A binder for this site has to cover a mostly helical surface where acidic and basic side chains sit right beside hydrophobic ones. Burying the greasy parts also strips water from nearby polar groups, which then need new partners. The target was a cytochrome c5 family protein from Verrucomicrobiales, possibly just one domain of it, and the binder was an antibody Fv. All structures and binding effects here came from computation, and none was measured.

Target: MKFTFVVCLTLVSCQPEKESEASSTSEEKSSPAHPWDWEPTDSALVKGKQIYLAECAGCHNEGEEGAPALTKSKEWTKRSEQGLTILYDHAINGFNGPDGEMPARGGTPSLTDEEVKIAVRFIVESAK

Starting Fv: VH: EVQLQQSGAELVRPGALVKLSCKASGFTFTSYAMHWVKQRPEQGLELIGWINPGTGNTIYDPKFQDKASITADTSSNTAYLQLSSLTSEDTAVYYCARDYGIALAYWGQGTTLTVSS VL: DIKMTQSPSSMSASLGESVTITCKASRDVIKDLSWYQQKPWKSPKTLIYYSNNLFDGVPSRFSGSGSGQDYSLTISSLESDDTATYYCLQSFYTPYTFGSGTKLELK

Structure prediction before any mutation:
């Protein structure tokens, strides 16, 4: 199975596992095939998506290094119900979870608190 | 059910130090931030700050930075608000609150602090 | 710090009327805005979160709207139980900041 989409290839080439490609050739859905394909209309969330794709997606799209996968929408809903204060704090300052370590700011120290928060909001809204 | 049980009313003198408590039950204490809120008589609500009990991280409103110290004890599921160098401006009801999403959805019953000479 | 300008500071209205309370943030708070009702001697209760989501158990006559810097709470078909003070809260910028409150009295 060959995916020509560079983003999918990049993820697959870093991993020995399978990959997937969203295609609308036979699907009725106007909805995105994956949460990271969602196109928000709010300008802050558009920026949040850009930050997520650049800095967070490598771990969170499919759950690399113990990161919670964005495709696990029920799990993300539960995390957001635990409160966004904690989600923001973990993303900004880093977190040692039971399944691994999340680096502060996704490993990009130049991100501002607000940029990190907007990326977290993109995650929460896309998982809905 | 989520419950936040706060310590009883305090009557203290100016210059003293007080430590208010908020005992949590019905949820995993280390999974939620605990917020502290001040309300002076017939006044609005002011957020003092919050603690992440799982990491110990705290954030304060700058105007409370030198007044308040927020701590948590995970063995007793209790958050604390310590107020120092008390003045009449510190006379207020103090609430603890846990968030849900972006809202402060669960509130303690409040602790009345009276600073009187 | 983010300033939350809440208006009006107080209002009177009759049973069955519709009222609107507004909050303006000094910066875009990306719908990290919530509304609270507080009755005398009671802890605040959450009404609305994420600008327009009704919290569980809150009557549907309460509704929220807004984005960016401008938010509102509308109470339709006022009931006597709605006599209270109402607060908005932005929770995007640290420190989180409340509006100054709106005292609603029924005639």
């Amino acid at each position: 199975m060959k995916f020509t989409f560079v983003v999918c290839l990049t993820l697959v080439s870093c991993q020995p596992e399978k990959e997937s490609e969203a295609s609308s050739t036979s699907e009725e859905k106007s909805s995105p095939a994956h949460p990271w394909d969602w196109e928000p209309t709010d300008s802050a969330l558009v920026k949040g998506k850009q930050i997520y794709l650049a800095e967070c997606a490598g771990c969170h799209n499919e759950g690399e290094e113990g990161a919670p996968a964005l495709t696990k929408s029920k799990e993300w809903t539960k995390r957001s119900e635990q409160g966004l204060t904690i989600l923001y704090d973990h993303a900004i300052n880093g977190f040692n979870g039971p399944d691994g370590e999340m680096p502060a700011r996704g490993g990009t120290p130049s991100l501002t608190d607000e940029e990190v928060k907007i990326a977290v909001r993109f995650i929460v809204e896309s998982a809905k | 059910e989520v419950q936040l049980q706060q310590s009883g009313a305090e009557l203290v003198r100016p210059g003293a130090l007080v430590k208010l408590s908020c005992k949590a039950s019905g949820f995993t204490f280390t999974s939620y931030a605990m917020h502290w809120v001040k309300q002076r008589p017939e006044q609005g609500l002011e957020l003092i700050g919050w603690i992440n009990p799982g990491t110990g991280n705290t954030i304060y409103d700058p105007k409370f930075q030198d007044k308040a110290s927020i701590t948590a004890d995970t063995s007793s599921n209790t958050a604390y608000l310590q107020l120092s160098s008390l003045t009449s401006e510190d006379t207020a009801v103090y609430y603890c609150a846990r968030d849900y999403g972006i809202a402060l959805a669960y509130w303690g019953q409040g602790t009345t602090l009276t600073v009187s000479s | 710090d983010i300033k939350m300008t809440q208006s009006p500071s107080s209002m009177s209205a009759s049973l069955g009327e519709s009222v609107t309370i507004t909050c303006k943030a000094s910066r875009d708070v990306i719908k990290d805005l919530s509304w609270y009702q507080q009755k005398p001697w009671k802890s605040p209760k959450t009404l609305i979160y994420y600008s327009n989501n009704l919290f569980d158990g809150v009557p549907s006559r309460f509704s929220g709207s807004g984005s960016g810097q401008d938010y509102s709470l509308t109470i339709s078909s006022l009931e006597s139980d709605d006599t209270a003070t109402y607060y908005c809260l932005q929770s995007f910028y640290t420190p989180y900041t409340f509006g100054s409150g709106t005292k609603l009295e029924l005639k």

Numbering runs sequentially along each chain, with no antibody scheme. Binder residues are marked VH or VL, and unmarked ones belong to the target. Each mutant was built on and compared with the parent sequence, meaning the best design up to that point.

The first change was VH D99→E in CDR-H3, where the aspartate hydrogen-bonded to both the side chain and backbone of T85. This mutant was predicted to bind more strongly and became the parent sequence. The glutamate kept those bonds and also packed against G83 and T85, while VH T55 gained a hydrogen bond to D89. The extra methylene probably let the carboxylate reach its partners while lying closer against the target.

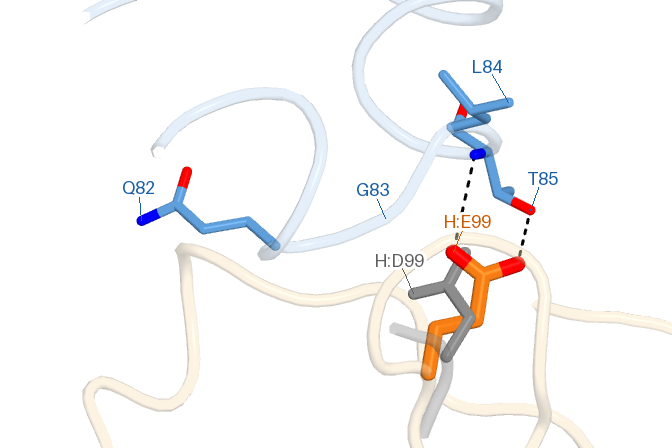
VH D99→E near target Q82, G83, L84 and T85, with the old side chain gray, the new one orange and the target's residues blue. Only one of the repeated predictions is pictured each time, with dashes for its possible hydrogen bonds; the description keeps to bonds found in a majority of the models.

VH A33→S altered a small CDR-H1 residue resting on T85 and I86. The result was a comparable predicted hit, so the alanine stayed. Serine touched the same residues, and its hydroxyl found no hydrogen bond on the target.

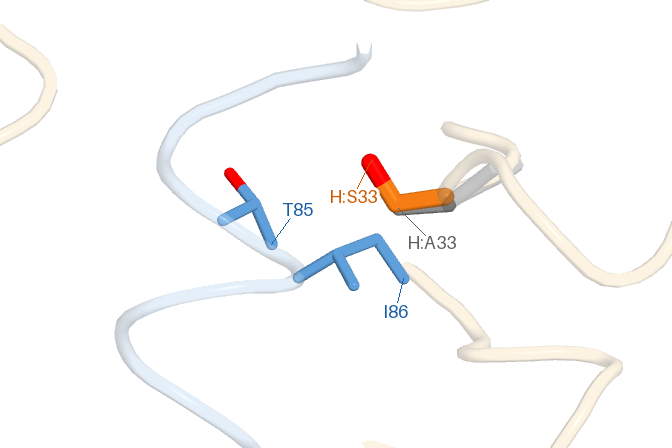
VH A33→S beside target T85 and I86.

VH E99→T replaced the glutamate that packed on G83 and hydrogen-bonded to T85. This variant was computed to bind worse. Threonine bonded to the Q82 backbone instead. Elsewhere, VH H35 gained a bond to T85, and VL Y50 left L84, gaining a bond to R121 and contact with E125. Those gains apparently could not make up for losing the carboxylate on T85.

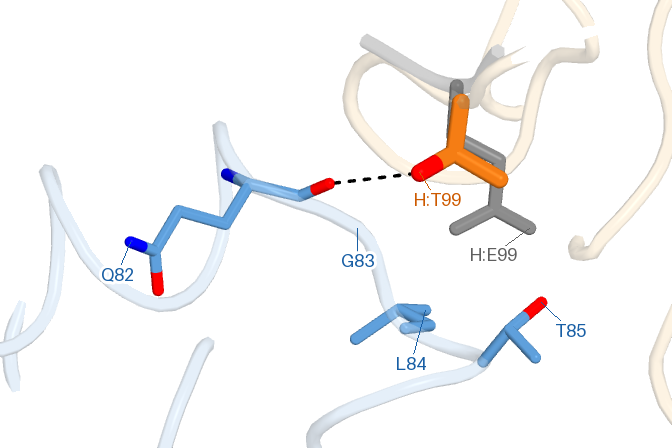
VH E99→T with target Q82, G83, L84 and T85.

VH N52→G removed a CDR-H2 side chain that lay against I86 and hydrogen-bonded to D89 and H90. In the model, this left the binder about as potent, and the asparagine was retained. Glycine only grazed I86, and the bond from VH T55 to D89 vanished too. The contacts do not explain why these losses cost so little.

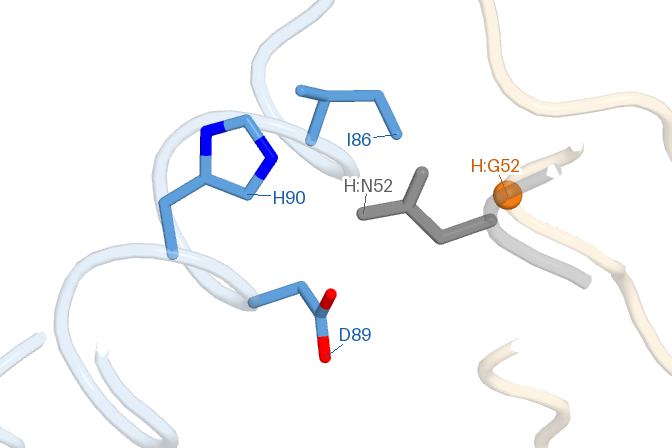
VH N52→G near target I86, D89 and H90.

VH E99→S put a small hydroxyl side chain in place of the glutamate on G83 and T85. On this prediction, binding would be weaker. Like threonine, serine bonded only to the Q82 backbone, suggesting that a short, neutral residue could not hold T85. VL I30 also lost its packing on R121, although VL D28 no longer sat near the like charge of D42.

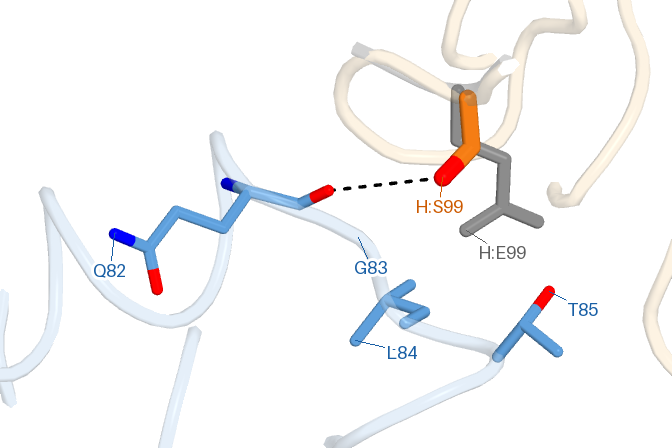
VH E99→S with target Q82, G83, L84 and T85.

Next came VH G101→F, at a CDR-H3 glycine that made backbone-to-backbone hydrogen bonds with E81 and L84. Predicted binding was stronger, and this became the parent sequence. Phenylalanine kept the L84 bond and laid its ring against S80 and E81. It likely helped by covering surface that glycine had left bare.

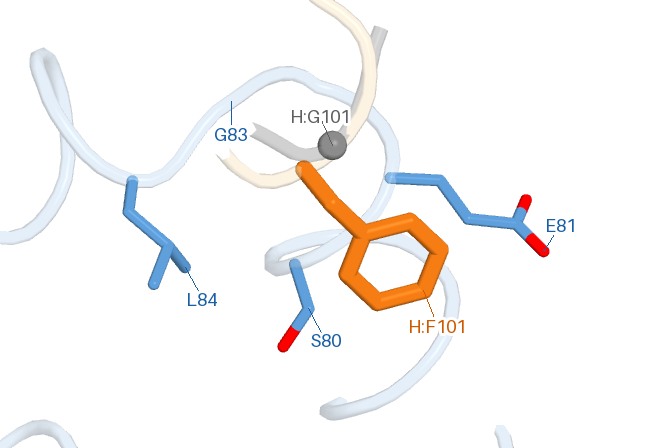
VH G101→F near target S80, E81, G83 and L84.

VH E99→N swapped the glutamate gripping T85 for a shorter, neutral amide. This was a far weaker hit in the prediction. Asparagine also settled on the Q82 backbone, while VH A33 lost I86, VH N52 lost H90 and VH F101 lost its packing on E81. Since aspartate, of similar size, had held T85, the carboxylate seemed to matter as well as reach.

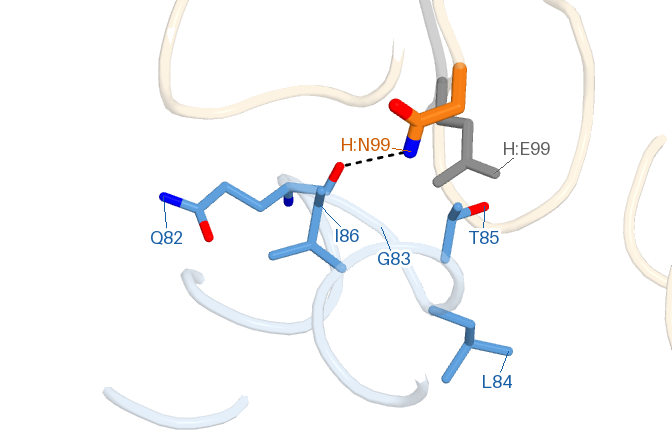
VH E99→N with target Q82, G83, L84, T85 and I86.

VH N57→E/F101→L changed a CDR-H2 asparagine hydrogen-bonded to D89 and the ring covering S80 and E81. The variant was expected to bind worse. VH E57 put negative charge beside D89, and VH L101 kept the L84 backbone bond but not the packing. VH N52 lost its bonds to D89 and H90, though VL K31 gained a salt bridge to D42. Repulsion and lost packing were both plausible causes, and this mutant could not separate them.

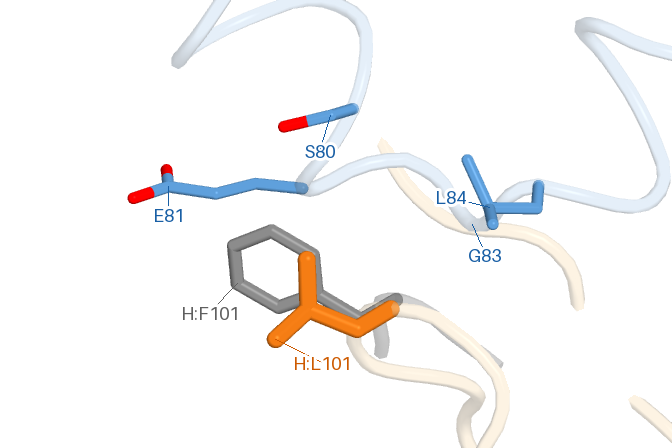
VH F101→L near target S80, E81, G83 and L84.

VH A33→F/VL I30→L changed the alanine on T85 and I86, along with a CDR-L1 isoleucine that touched A44 and bonded through its backbone to R121. Together they rendered the binder far less potent by prediction. The complex could not be modelled reliably, so there were no new contacts to interpret. A ring may have been too bulky for the alanine's place, but neither change was tested alone.

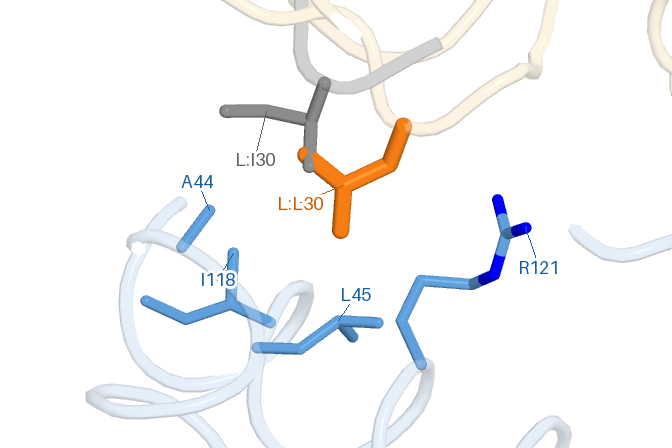
VL I30→L with target A44, L45, I118 and R121.

VH T55→N altered a CDR-H2 threonine that leaned on F95. On this prediction, binding would be essentially unchanged, so the threonine stayed. Asparagine gave up F95 and hydrogen-bonded to D89, perhaps an even trade.

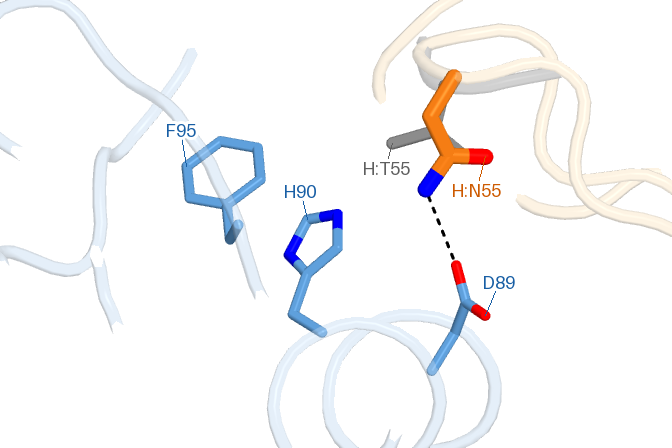
VH T55→N near target D89, H90 and F95.

VL I30→D placed an acid where isoleucine packed on A44 and made its backbone bond to R121. This mutant was predicted to bind more weakly than the parent sequence. Aspartate kept the bond and added a salt bridge to R121, but lost A44, while VH F101 shifted its packing from E81 to L84. With VL D32 already paired to R121, another acid probably did not repay its desolvation and the lost hydrophobic contact.

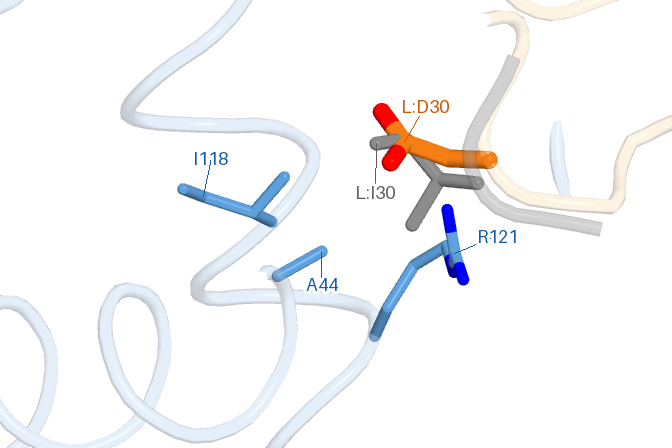
VL I30→D with target A44, I118 and R121.

VL Y93→K replaced a CDR-L3 tyrosine lying against E114. It came out as a weaker predicted hit. Lysine formed no salt bridge with E114 and merely brushed K117. The flat ring presumably offered packing that a flexible, charged chain could not.

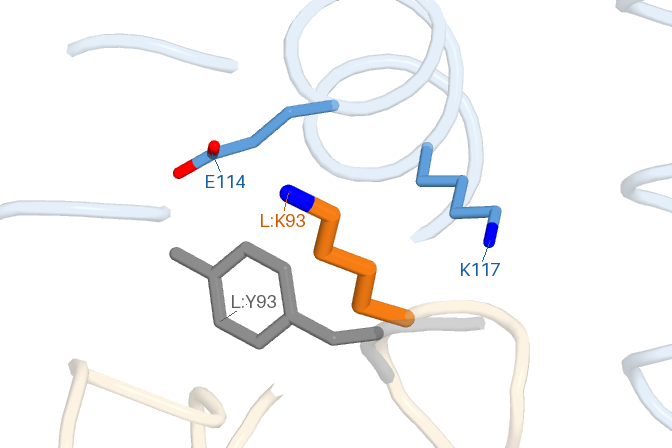
VL Y93→K near target E114 and K117.

VH Y32→F/VL Y50→K changed a CDR-H1 tyrosine on Q82 and a CDR-L2 tyrosine that packed on L84 and R121 and hydrogen-bonded to the latter. The variant bound worse in the model. VH F32 still covered Q82, whereas VL K50 traded all the tyrosine's contacts for a salt bridge to E125. That made the lysine the likelier cause, though it was not isolated.

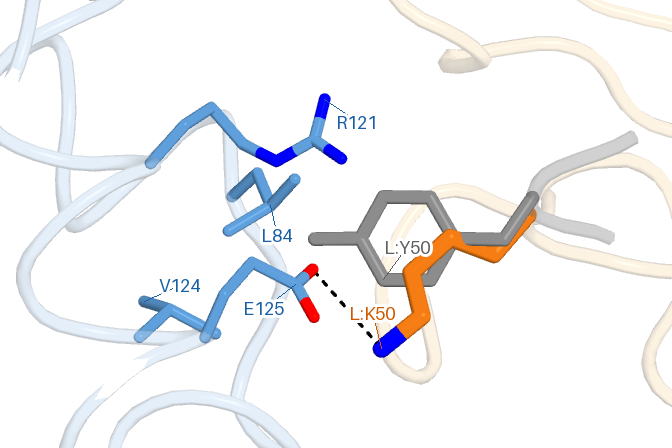
VL Y50→K with target L84, R121, V124 and E125.

VH N57→T/VL F92→Q replaced the asparagine bonded to D89 and a CDR-L3 ring packed on K117 and I118. The pair lowered the binder's predicted potency. VH T57 touched D89 without hydrogen-bonding, VL Q92 kept only the backbone bond to K117, and VH N52 lost H90. The polar losses, the lost packing or both could have been responsible.

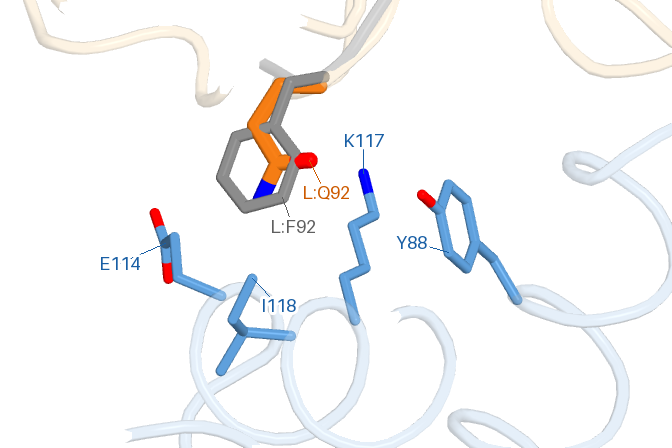
VL F92→Q near target Y88, E114, K117 and I118.

VH S31→L/VL D32→E changed a CDR-H1 serine that scarcely reached Q82 and I86, and a CDR-L1 aspartate that hydrogen-bonded to Y88 and formed a salt bridge with R121. On this prediction, binding would be stronger, and both changes entered the parent sequence. VH L31 packed on Q82, while VL E32 kept the polar contacts and added packing on Y88 and R121. Each longer side chain plausibly improved the fit, but the credit belonged to the pair.

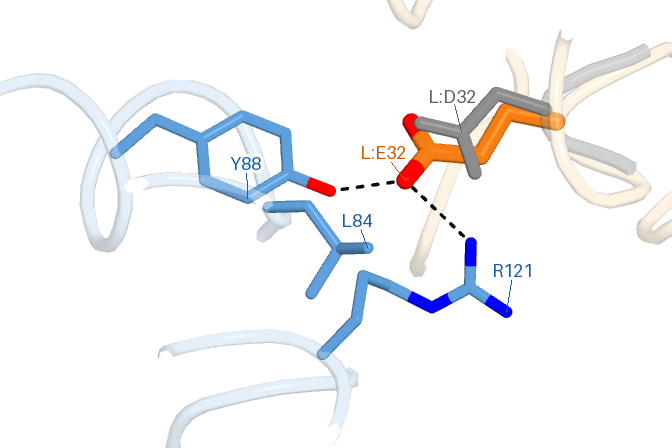
VL D32→E with target L84, Y88 and R121.

VH Y100→F/VL Y96→R changed a CDR-H3 tyrosine that packed on and hydrogen-bonded to E81, and a CDR-L3 tyrosine bonded to T85. This mutant was computed to bind about as strongly as the parent sequence and was not carried forward. VH F100 kept the packing without the bond, and VL R96 still bonded to T85. Most contacts survived, which may explain the tie, although opposing effects could have cancelled.

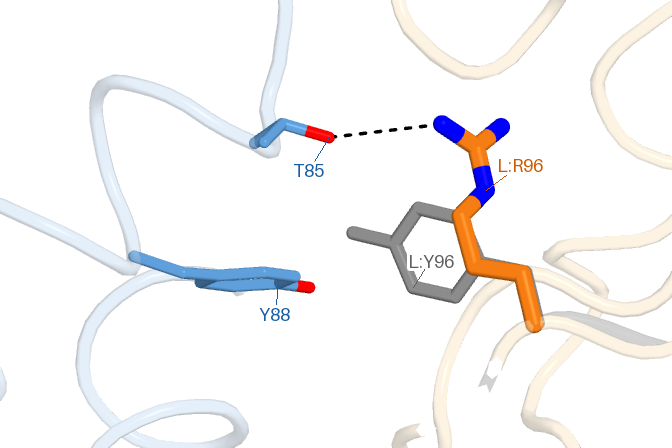
VL Y96→R near target T85 and Y88.

The best design overall carried VH S31→L/D99→E/G101→F and VL D32→E. It was predicted to bind far better than the starting Fv, with a confidently modelled interface in which VH F101 packed on S80, L84 and V124.

Final Fv: VH: EVQLQQSGAELVRPGALVKLSCKASGFTFTLYAMHWVKQRPEQGLELIGWINPGTGNTIYDPKFQDKASITADTSSNTAYLQLSSLTSEDTAVYYCAREYFIALAYWGQGTTLTVSS VL: DIKMTQSPSSMSASLGESVTITCKASRDVIKELSWYQQKPWKSPKTLIYYSNNLFDGVPSRFSGSGSGQDYSLTISSLESDDTATYYCLQSFYTPYTFGSGTKLELK

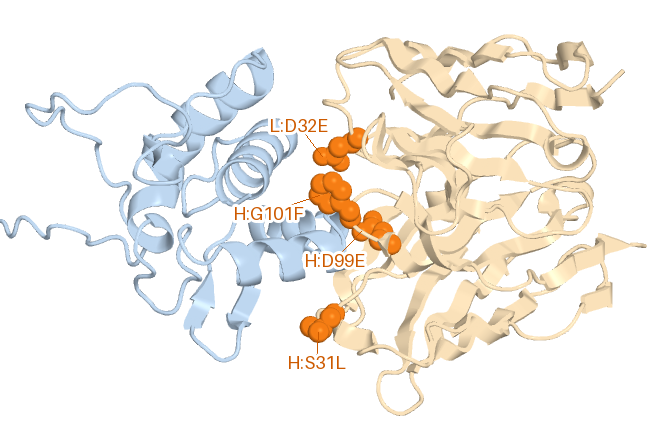
The whole final complex, with the target pale blue, the binder pale orange and side chains that differ from the start as orange spheres.

For this target, the predictions favored keeping polar anchors while adding packing around them. The clearest preference was for glutamate at VH 99 against T85, with an aromatic ring at VH 101 near S80 and L84. Glutamate at VL 32 against Y88 and R121 was favored together with leucine at VH 31 on Q82. The models also supported keeping isoleucine at VL 30 on A44 and tyrosine at VL 93 on E114. Evidence from paired changes pointed, less firmly, to aromatics at VL 50 and VL 92, a neutral hydrogen-bonding amide at VH 57 facing D89, and a small residue at VH 33. VH 52 and VH 55 tolerated the changes tried.

The predictions argued against short, neutral side chains at VH 99 and, more tentatively, an acid beside D89. They also disfavored giving up hydrophobic packing for a charged side chain, even where a new salt bridge formed.